The starting design is a nanobody against the ribosomal silencing factor RsfS from Chrysiogenaceae.

Target: MKSSELLERIHQLADEKHAADVKALELAGVSSFADYFYICTAQSARQAQAIADHIRETVKKEAGVSVLGAEGYDTGEWVLLDFGDIIVHIFSPQLREYYRLESLWEGAPEVNFEVSSSEHRQDPQ

Starting binder: QVQLQESGGGLVQAGGSLRLSCAASGTISSFYFVGWYRQAPGKERELVAGIIRGYPPGYADSVKSRFTISRDNAKNTVYLQMNSLKPEDTAVYYCAAFGRRNLGLAYWGQGTQVTVSS

A model of the two together, with the target as the first chain:
Amino acid sequence: MKSSELLERIHQLADEKHAADVKALELAGVSSFADYFYICTAQSARQAQAIADHIRETVKKEAGVSVLGAEGYDTGEWVLLDFGDIIVHIFSPQLREYYRLESLWEGAPEVNFEVSSSEHRQDPQ
Amino acid sequence: QVQLQESGGGLVQAGGSLRLSCAASGTISSFYFVGWYRQAPGKERELVAGIIRGYPPGYADSVKSRFTISRDNAKNTVYLQMNSLKPEDTAVYYCAAFGRRNLGLAYWGQGTQVTVSS
């Protein structure tokens, strides 16, 4: 699975758990191992853990890809999932504003996820 | 427990250069993030430059291409090379480090004043 396809799937999974303030940046690095920086906000530690669980478990089931590392799960204030090519950050609102890490790459190209999913919305059909 | 101490601040003319240093006391263990923040009078604190483990160094747009962050692990020191300084760079500069096992636990320096005159 290409890293861009994995990123889109990660976003879908985060969105299913109502991750807020999503930002995904394409890192044009010379020596970087990560291709993408994915950051979102969870309103509670429980929600952050739910987002992390959903992403980790589903990506493993569907693509056979396991995280290379995970940090911060127990507190749920800043959860990090390292997929190698993609690093996922799930922040509380307080820590996201406090650290403002995404500002370090504010000029990087932002990934825009498909608009067609918002047009369809979760139509119950 | 880690303590951070900044040095290298001072008064410099616009267009000049300064190199800030952030020395850690004790052992710098595996910090996930090390970086520099700054705060000018009456302004919000802003992140200037940082090194996140596994990523290239990142910079705020206002300092990109003029500032360079680096780290010397043997000396437990983080540097900020500031070139082409402008009066708008005038601020107190703070070193910060965040541990891997305790991502919410932050260590901050006391700050060093940088003043850029025209």

All structures and binding effects here are computed, with no experimental measurements. Numbering is sequential along each chain and follows no antibody scheme.

The binder's CDR2 lies against a hydrophobic patch that includes target Phe37, Ile87 and Trp105, while CDR1 and CDR3 meet at target Trp78. Binder framework residues Tyr37, Arg45 and Trp108 reach the helix bearing target Tyr98 and Tyr99. Each design is made from the parent, meaning the best design so far.

## Design 1: G54S/G58T

Problem: In CDR2, Gly54 grazes target Ser32, Phe33 and Ala34, and Gly58 grazes target Leu104 and Trp105. How does G54S/G58T alter the interaction?

Solution: The predicted interaction is diminished, so the parent stays. Thr58 rests against target Leu104 and Trp105, but Ser54 finds no steady partner and some packing is lost elsewhere. The loop may need glycine's small size or flexibility.

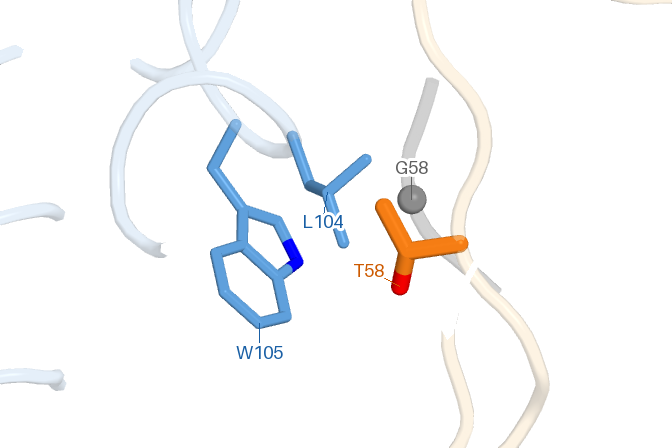
G58T beside target Leu104 and Trp105, with the old residue gray, the new one orange and the target's residues blue. In every panel, a dashed line is a polar contact in that particular model; the description keeps to bonds found in a majority of the models.

## Design 2: P56A/G58V

Problem: CDR2's Pro56 touches target Ser32, and Gly58 skims target Leu104 and Trp105. True or false: P56A/G58V would boost affinity.

Solution: False; predicted affinity goes down. No reliable binding arrangement emerges, so contacts cannot explain the loss.

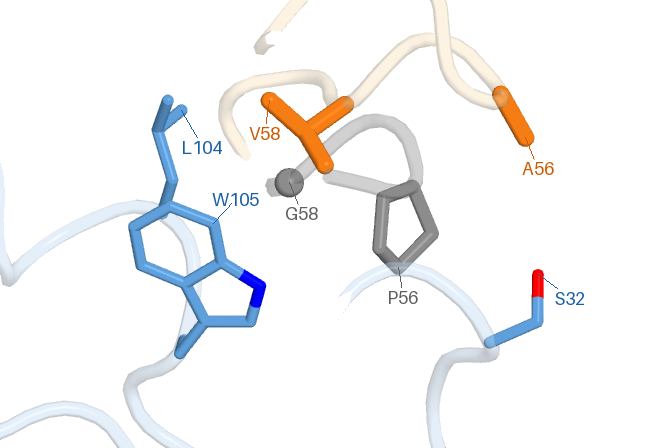
P56A/G58V with target Ser32, Leu104 and Trp105.

## Design 3: Y32D/P56A

Problem: CDR1's Tyr32 lies against target Trp78, Leu80 and His89, and Pro56 against target Ser32. You need a binder at least as good as the parent. Does Y32D/P56A clear that bar?

Solution: No, it is predicted to fall far short, and its placement is uncertain. Putting a charge on a largely nonpolar surface may be costly, though neither edit is tested alone.

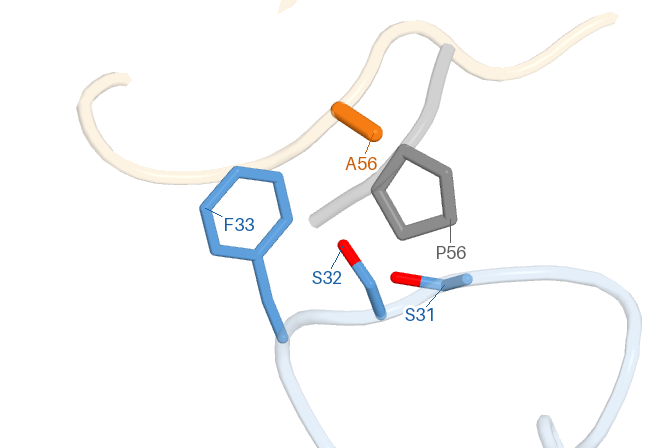
P56A with target Ser31, Ser32 and Phe33.

## Design 4: G50S/L103Q

Problem: CDR2's Gly50 brushes target Leu104, while CDR3's Leu103 contacts target Glu71 and Trp78. State how G50S/L103Q alters the interaction.

Solution: The modelled interaction is about the same, and neither edit is kept. Both new side chains make only glancing contact. Binder Tyr32 leaves target Trp78 and His89 and hydrogen-bonds to target Asp82, perhaps offsetting the lost packing.

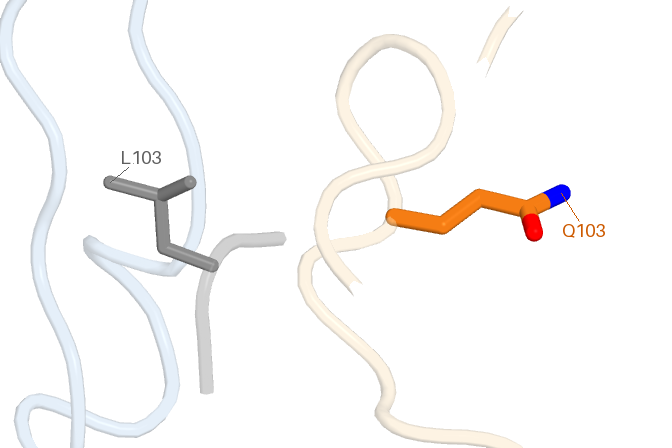
L103Q, with the old binder overlaid on the new pose and no target residue near enough to draw.

## Design 5: G54V/G58F

Problem: Binder Gly54 lightly touches the loop around target Phe33, and Gly58 sits by target Leu104 and Trp105. True or false: G54V/G58F would raise affinity.

Solution: False; computed affinity drops sharply, with no dependable pose. These side chains are bulkier than those in G54S/G58T and the loss is larger, which suggests crowding or loop strain.

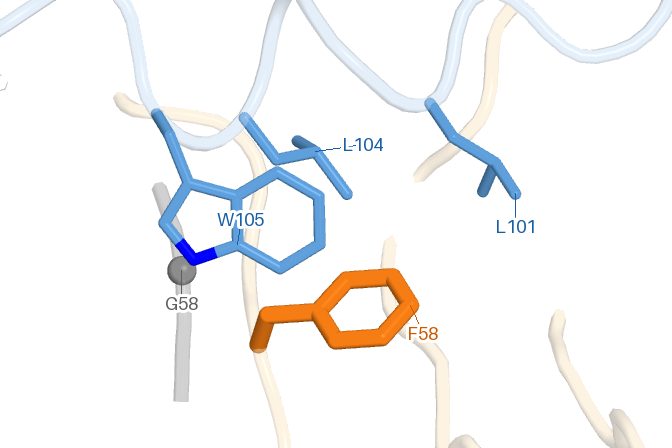
G58F with target Leu101, Leu104 and Trp105.

## Design 6: F33L/R101W

Problem: CDR1's Phe33 rests on target Leu101, and CDR3's Arg101 just reaches target Glu71. Is F33L/R101W at least as good as the parent?

Solution: No, predicted binding falls short. Leu33 touches target Trp78 and Leu101, but Trp101 has no lasting contact, and binder Arg45 loses its hydrogen bond to the backbone of target Tyr98. A large ring without a partner probably offers little in return.

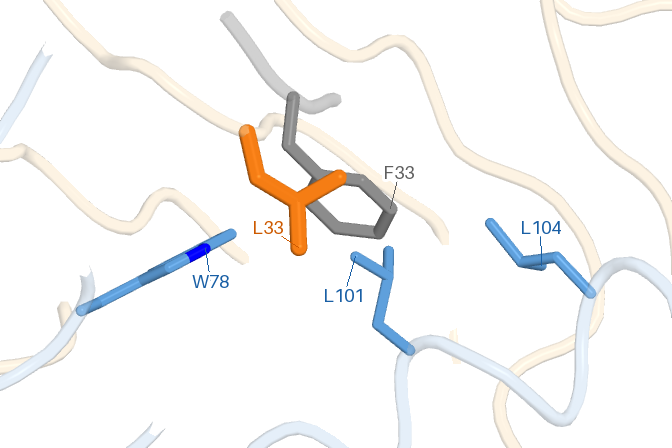
F33L with target Trp78, Leu101 and Leu104.

## Design 7: P57W/G58L

Problem: CDR2's Pro57 and Gly58 both skim target Trp105, the glycine also reaching target Leu104. What does P57W/G58L do to the interaction?

Solution: It is predicted to weaken. The complex is too uncertain for contacts to be read, though added bulk may keep CDR2 from seating.

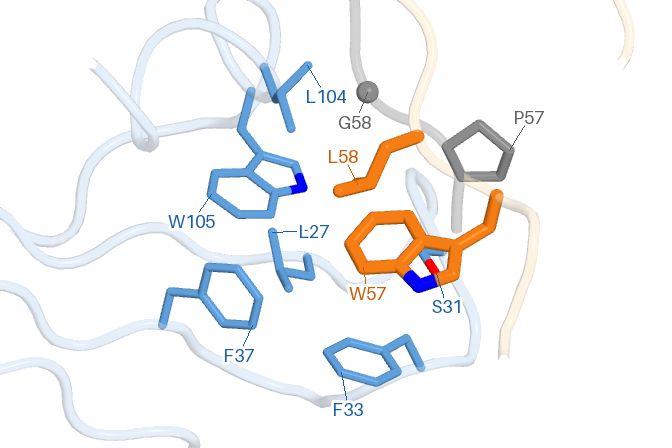
P57W/G58L with target Phe33, Phe37, Leu104 and Trp105 among the residues drawn.

## Design 8: G58L/F98M

Problem: Binder Gly58 grazes target Leu104 and Trp105, while CDR3's Phe98 leans on target Trp78 and Tyr99. True or false: G58L/F98M would boost affinity.

Solution: False; predicted affinity falls steeply, and no trustworthy pose is found. Losing a ring beside aromatic partners may compound crowding at binder position 58.

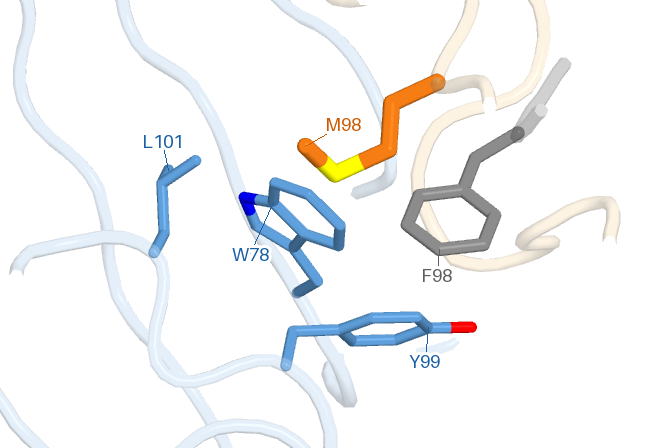
F98M with target Trp78, Tyr99 and Leu101.

## Design 9: G50S/I52L

Problem: In CDR2, Gly50 brushes target Leu104, and Ile52 fits against target Leu101 and Trp105. Does G50S/I52L at least match the parent?

Solution: No, modelled binding is weaker and the pose is unresolved. G50S appears tolerated in design 4, so suspicion falls on leucine's different branching, although I52L is not isolated.

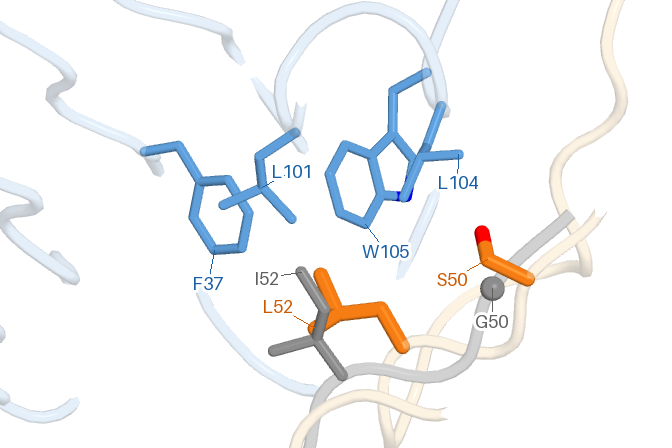
G50S/I52L with target Phe37, Leu101, Leu104 and Trp105.

## Design 10: Y55T/P56L

Problem: CDR2's Tyr55 contacts target Leu27, Ala34, Phe37, Ile87 and Trp105 and hydrogen-bonds to target His89. Binder Pro56 touches target Ser32. State how Y55T/P56L alters the interaction.

Solution: The predicted interaction is enhanced, and this design becomes the parent. Thr55 only grazes target Phe33, but Leu56 settles against target Phe33, Phe37 and Trp105. Binder Arg53 gains a salt bridge to target Asp82. The loop seems to reseat, with leucine taking over part of tyrosine's hydrophobic role.

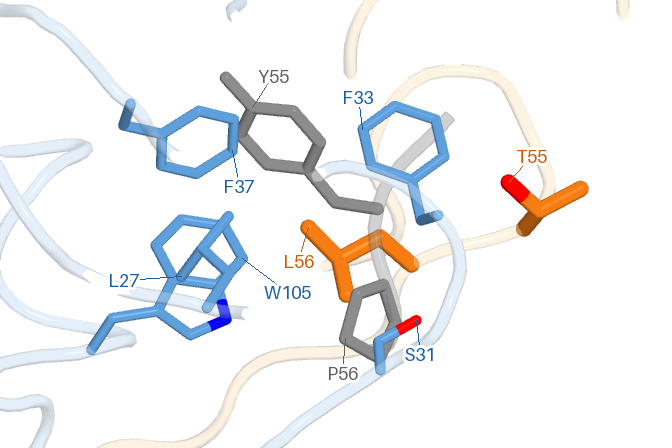
Y55T/P56L with target Leu27, Ser31, Phe33, Phe37 and Trp105, the old binder overlaid on the new pose.

## Design 11: T55Y/G99W

Problem: Binder Thr55 scarcely touches target Phe33, and CDR3's Gly99 has no steady partner. True or false: T55Y/G99W would increase affinity.

Solution: False; computed affinity stays about level, and the parent is retained. Tyr55 lies against target Phe33, while Trp99 finds no stable contact. Binder Pro57 gains a backbone hydrogen bond to target Trp105 as binder Leu56 leaves that residue, so gains and losses may cancel.

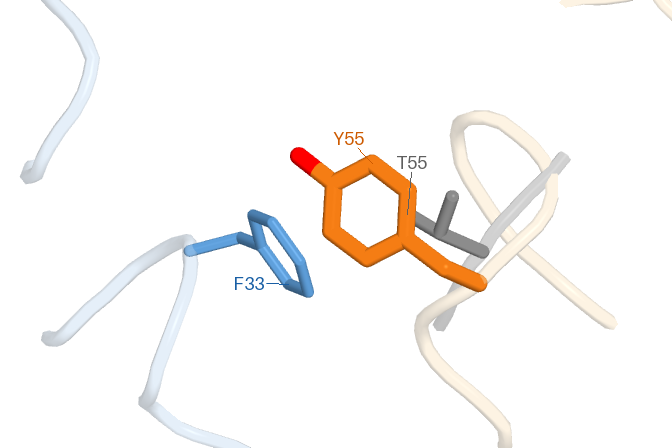
T55Y with target Phe33.

## Design 12: R101E/A106P

Problem: In CDR3, Arg101 brushes target Glu71, and Ala106 rests on target Tyr99. With the parent as the bar, does R101E/A106P clear it?

Solution: Yes, it surpasses the parent in predicted binding, and both edits carry forward. Pro106 contacts target Trp78 as well as Tyr99, whereas Glu101 has no steady partner. Proline may add packing and stiffen the loop, but the two edits' contributions cannot be separated.

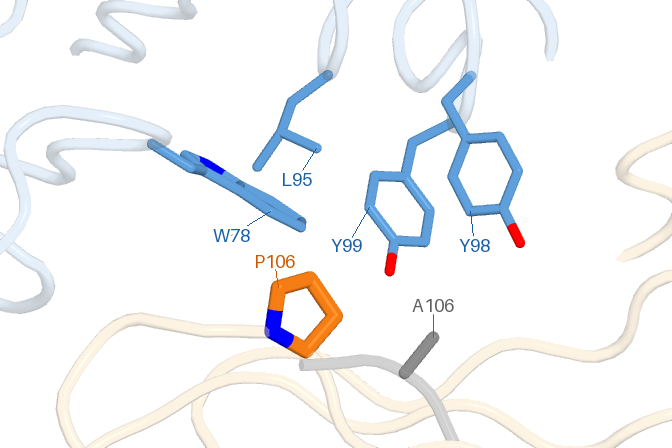
A106P with target Trp78, Leu95, Tyr98 and Tyr99.

## Design 13: R53H/F98Y

Problem: CDR2's Arg53 forms a salt bridge with target Asp82 and hydrogen-bonds to the backbones of target Phe33 and Gly84. Binder Phe98 now contacts target Glu71, Trp78 and Leu80. How does R53H/F98Y change the interaction?

Solution: The modelled interaction is greatly diminished. His53 only skims target Glu71 and Leu80, and CDR2's backbone loses hydrogen bonds to target Leu104 and Trp105. Tyr98 bonds to the backbone of target Trp78, apparently too little compensation. Histidine probably lacks the reach and charge to replace arginine.

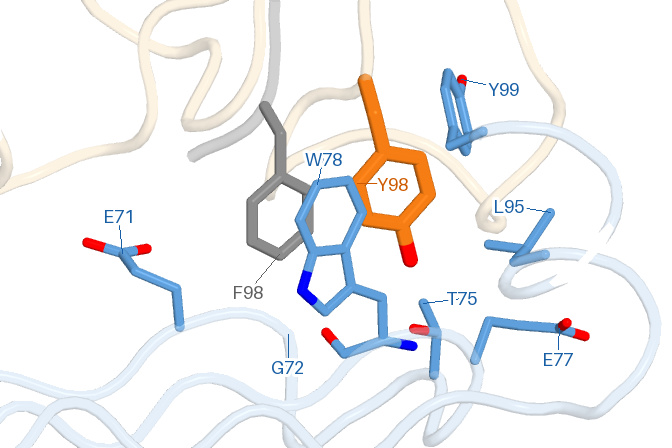
F98Y amid target residues including Trp78, Leu95 and Tyr99.

## Design 14: Y32H/L56W

Problem: In this parent, Tyr32 touches target Glu71, Leu80 and Asp82, and Leu56 touches target Leu27 and Phe37. True or false: Y32H/L56W would boost affinity.

Solution: False; affinity is expected to go down. His32 hydrogen-bonds to target Asp82, but Trp56 trades leucine's partners for target Phe33, whose backbone loses its bond to binder Arg53. Tryptophan may be too large for leucine's niche.

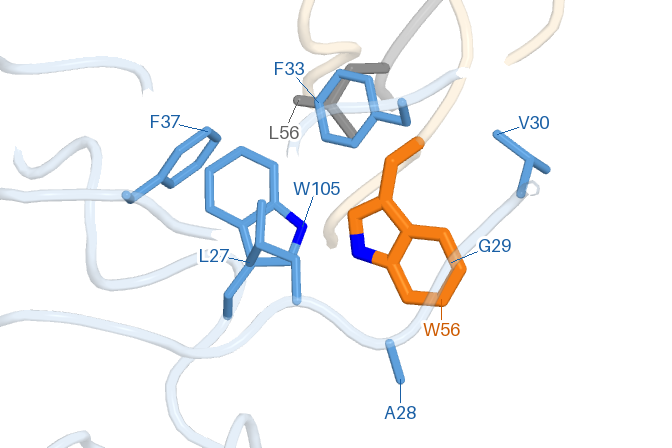
L56W amid target residues including Leu27, Phe33, Phe37 and Trp105.

## Design 15: I52W/F98I

Problem: Binder Ile52 meets target Phe37 and Trp105, and binder Phe98 meets target Glu71, Trp78 and Leu80. Does I52W/F98I do at least as well as the parent?

Solution: No, it is predicted to fall short. Trp52 extends to target Leu80, Ile87 and His89, and Ile98 contacts target Trp78 and Tyr99. However, binder Arg53 loses its bond to the backbone of target Phe33, and CDR1's contacts shift. The extra packing may come at its neighbours' expense.

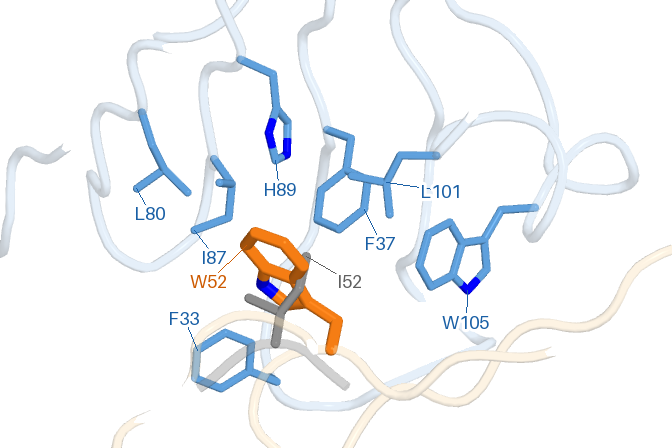
I52W amid target residues including Phe37, Leu80, Ile87, His89 and Trp105.

## Design 16: T55D/R100P

Problem: Binder Thr55 now rests on target Phe33, and CDR3's Arg100 forms a salt bridge with target Glu71. State how T55D/R100P alters the interaction.

Solution: The predicted interaction is greatly enhanced, making this the parent. Asp55 stays on target Phe33, while Pro100 fits against target Glu71, Trp78 and Leu80. Binder Tyr32 returns to target Trp78 and His89, hydrogen-bonding to the latter. A rigid ring on these strands may be worth more than the salt bridge, though either edit could contribute.

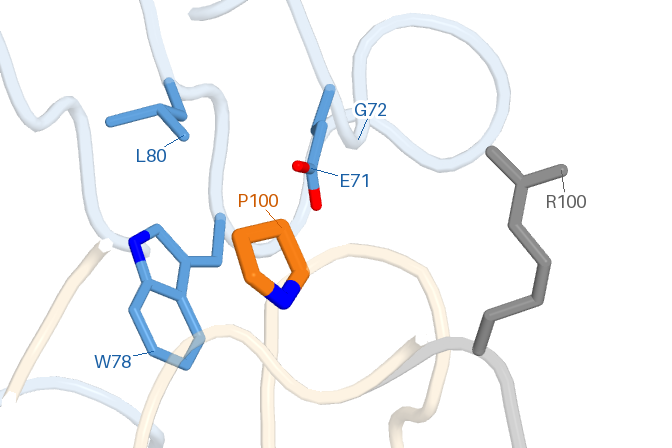
R100P with target Glu71, Gly72, Trp78 and Leu80, the old binder overlaid on the new pose.

## Design 17: D55F/L103Y

Problem: Binder Asp55 touches target Phe33, and binder Leu103 nestles among target Thr75, Glu77, Trp78 and Leu95. True or false: D55F/L103Y would raise affinity.

Solution: False; computed affinity goes down despite added framework contacts. Phe55 keeps the same partner, but Tyr103 retains only target Thr75, suggesting that its ring fits this site less well than leucine.

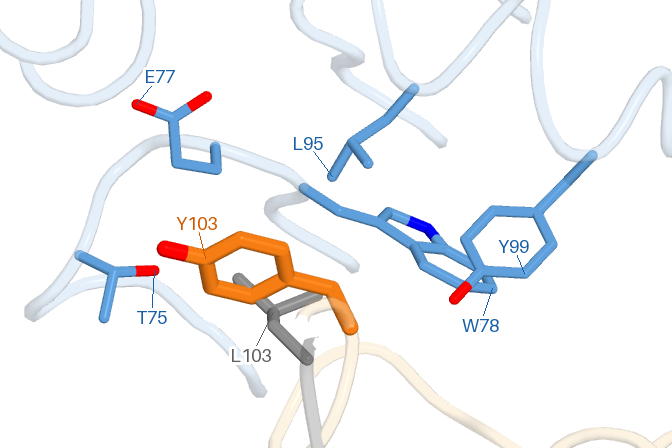
L103Y with target Thr75, Glu77, Trp78, Leu95 and Tyr99.

## Design 18: Y59F/P106R

Problem: CDR2's Tyr59 shares a backbone-to-backbone hydrogen bond with target Leu104, and binder Pro106 now lies on target Tyr98. Is Y59F/P106R at least as good as the parent?

Solution: Yes, it roughly matches the parent in predicted binding, though the edits are not kept. Phe59 preserves the backbone bond, which needs no hydroxyl. Arg106 both contacts and hydrogen-bonds to target Tyr98, while bonds gained and lost at target Tyr99 may balance.

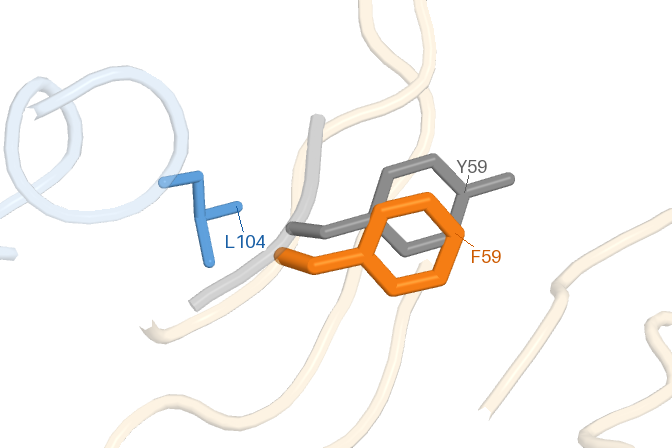
Y59F with target Leu104.

## What this target wants

The best design overall is design 16: QVQLQESGGGLVQAGGSLRLSCAASGTISSFYFVGWYRQAPGKERELVAGIIRGDLPGYADSVKSRFTISRDNAKNTVYLQMNSLKPEDTAVYYCAAFGPENLGLPYWGQGTQVTVSS

It carries Y55D/P56L/R100P/R101E/A106P and is predicted to bind far better than the start, with a confidently modelled interface.

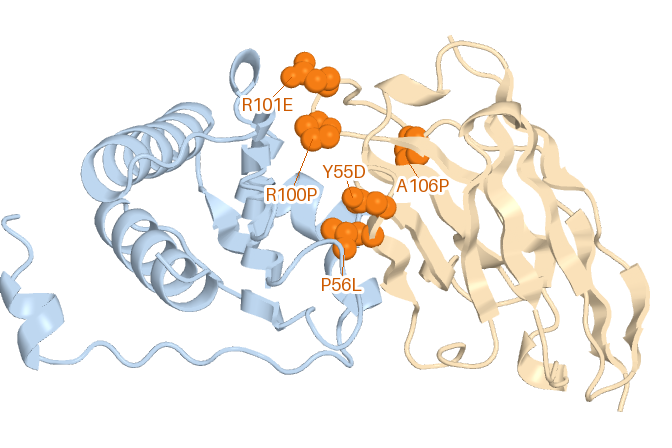
The whole final complex, with the target pale blue, the binder pale orange and side chains that differ from the start as orange spheres.

In CDR2, the predictions favor medium-sized aliphatic side chains, Ile52 and Leu56, on the patch formed by target Leu27, Phe37, Ile87 and Trp105, with binder Arg53 reaching target Asp82. Binder positions 57 and 59 hydrogen-bond through their backbones, and position 55 needs no aromatic ring once Leu56 is present.

Around target Trp78, they favor the binder's aromatic Tyr32 and Phe98 together with its compact, nonpolar Pro100 and Leu103. Binder position 106, beside target Tyr98, appears to accept proline or arginine.

The predictions argue against shortening binder Arg53, placing large rings at binder positions 52, 56 or 103, or replacing binder Tyr32, Gly58 or Phe98. Because the edits come in pairs, each preference for a single position remains an inference.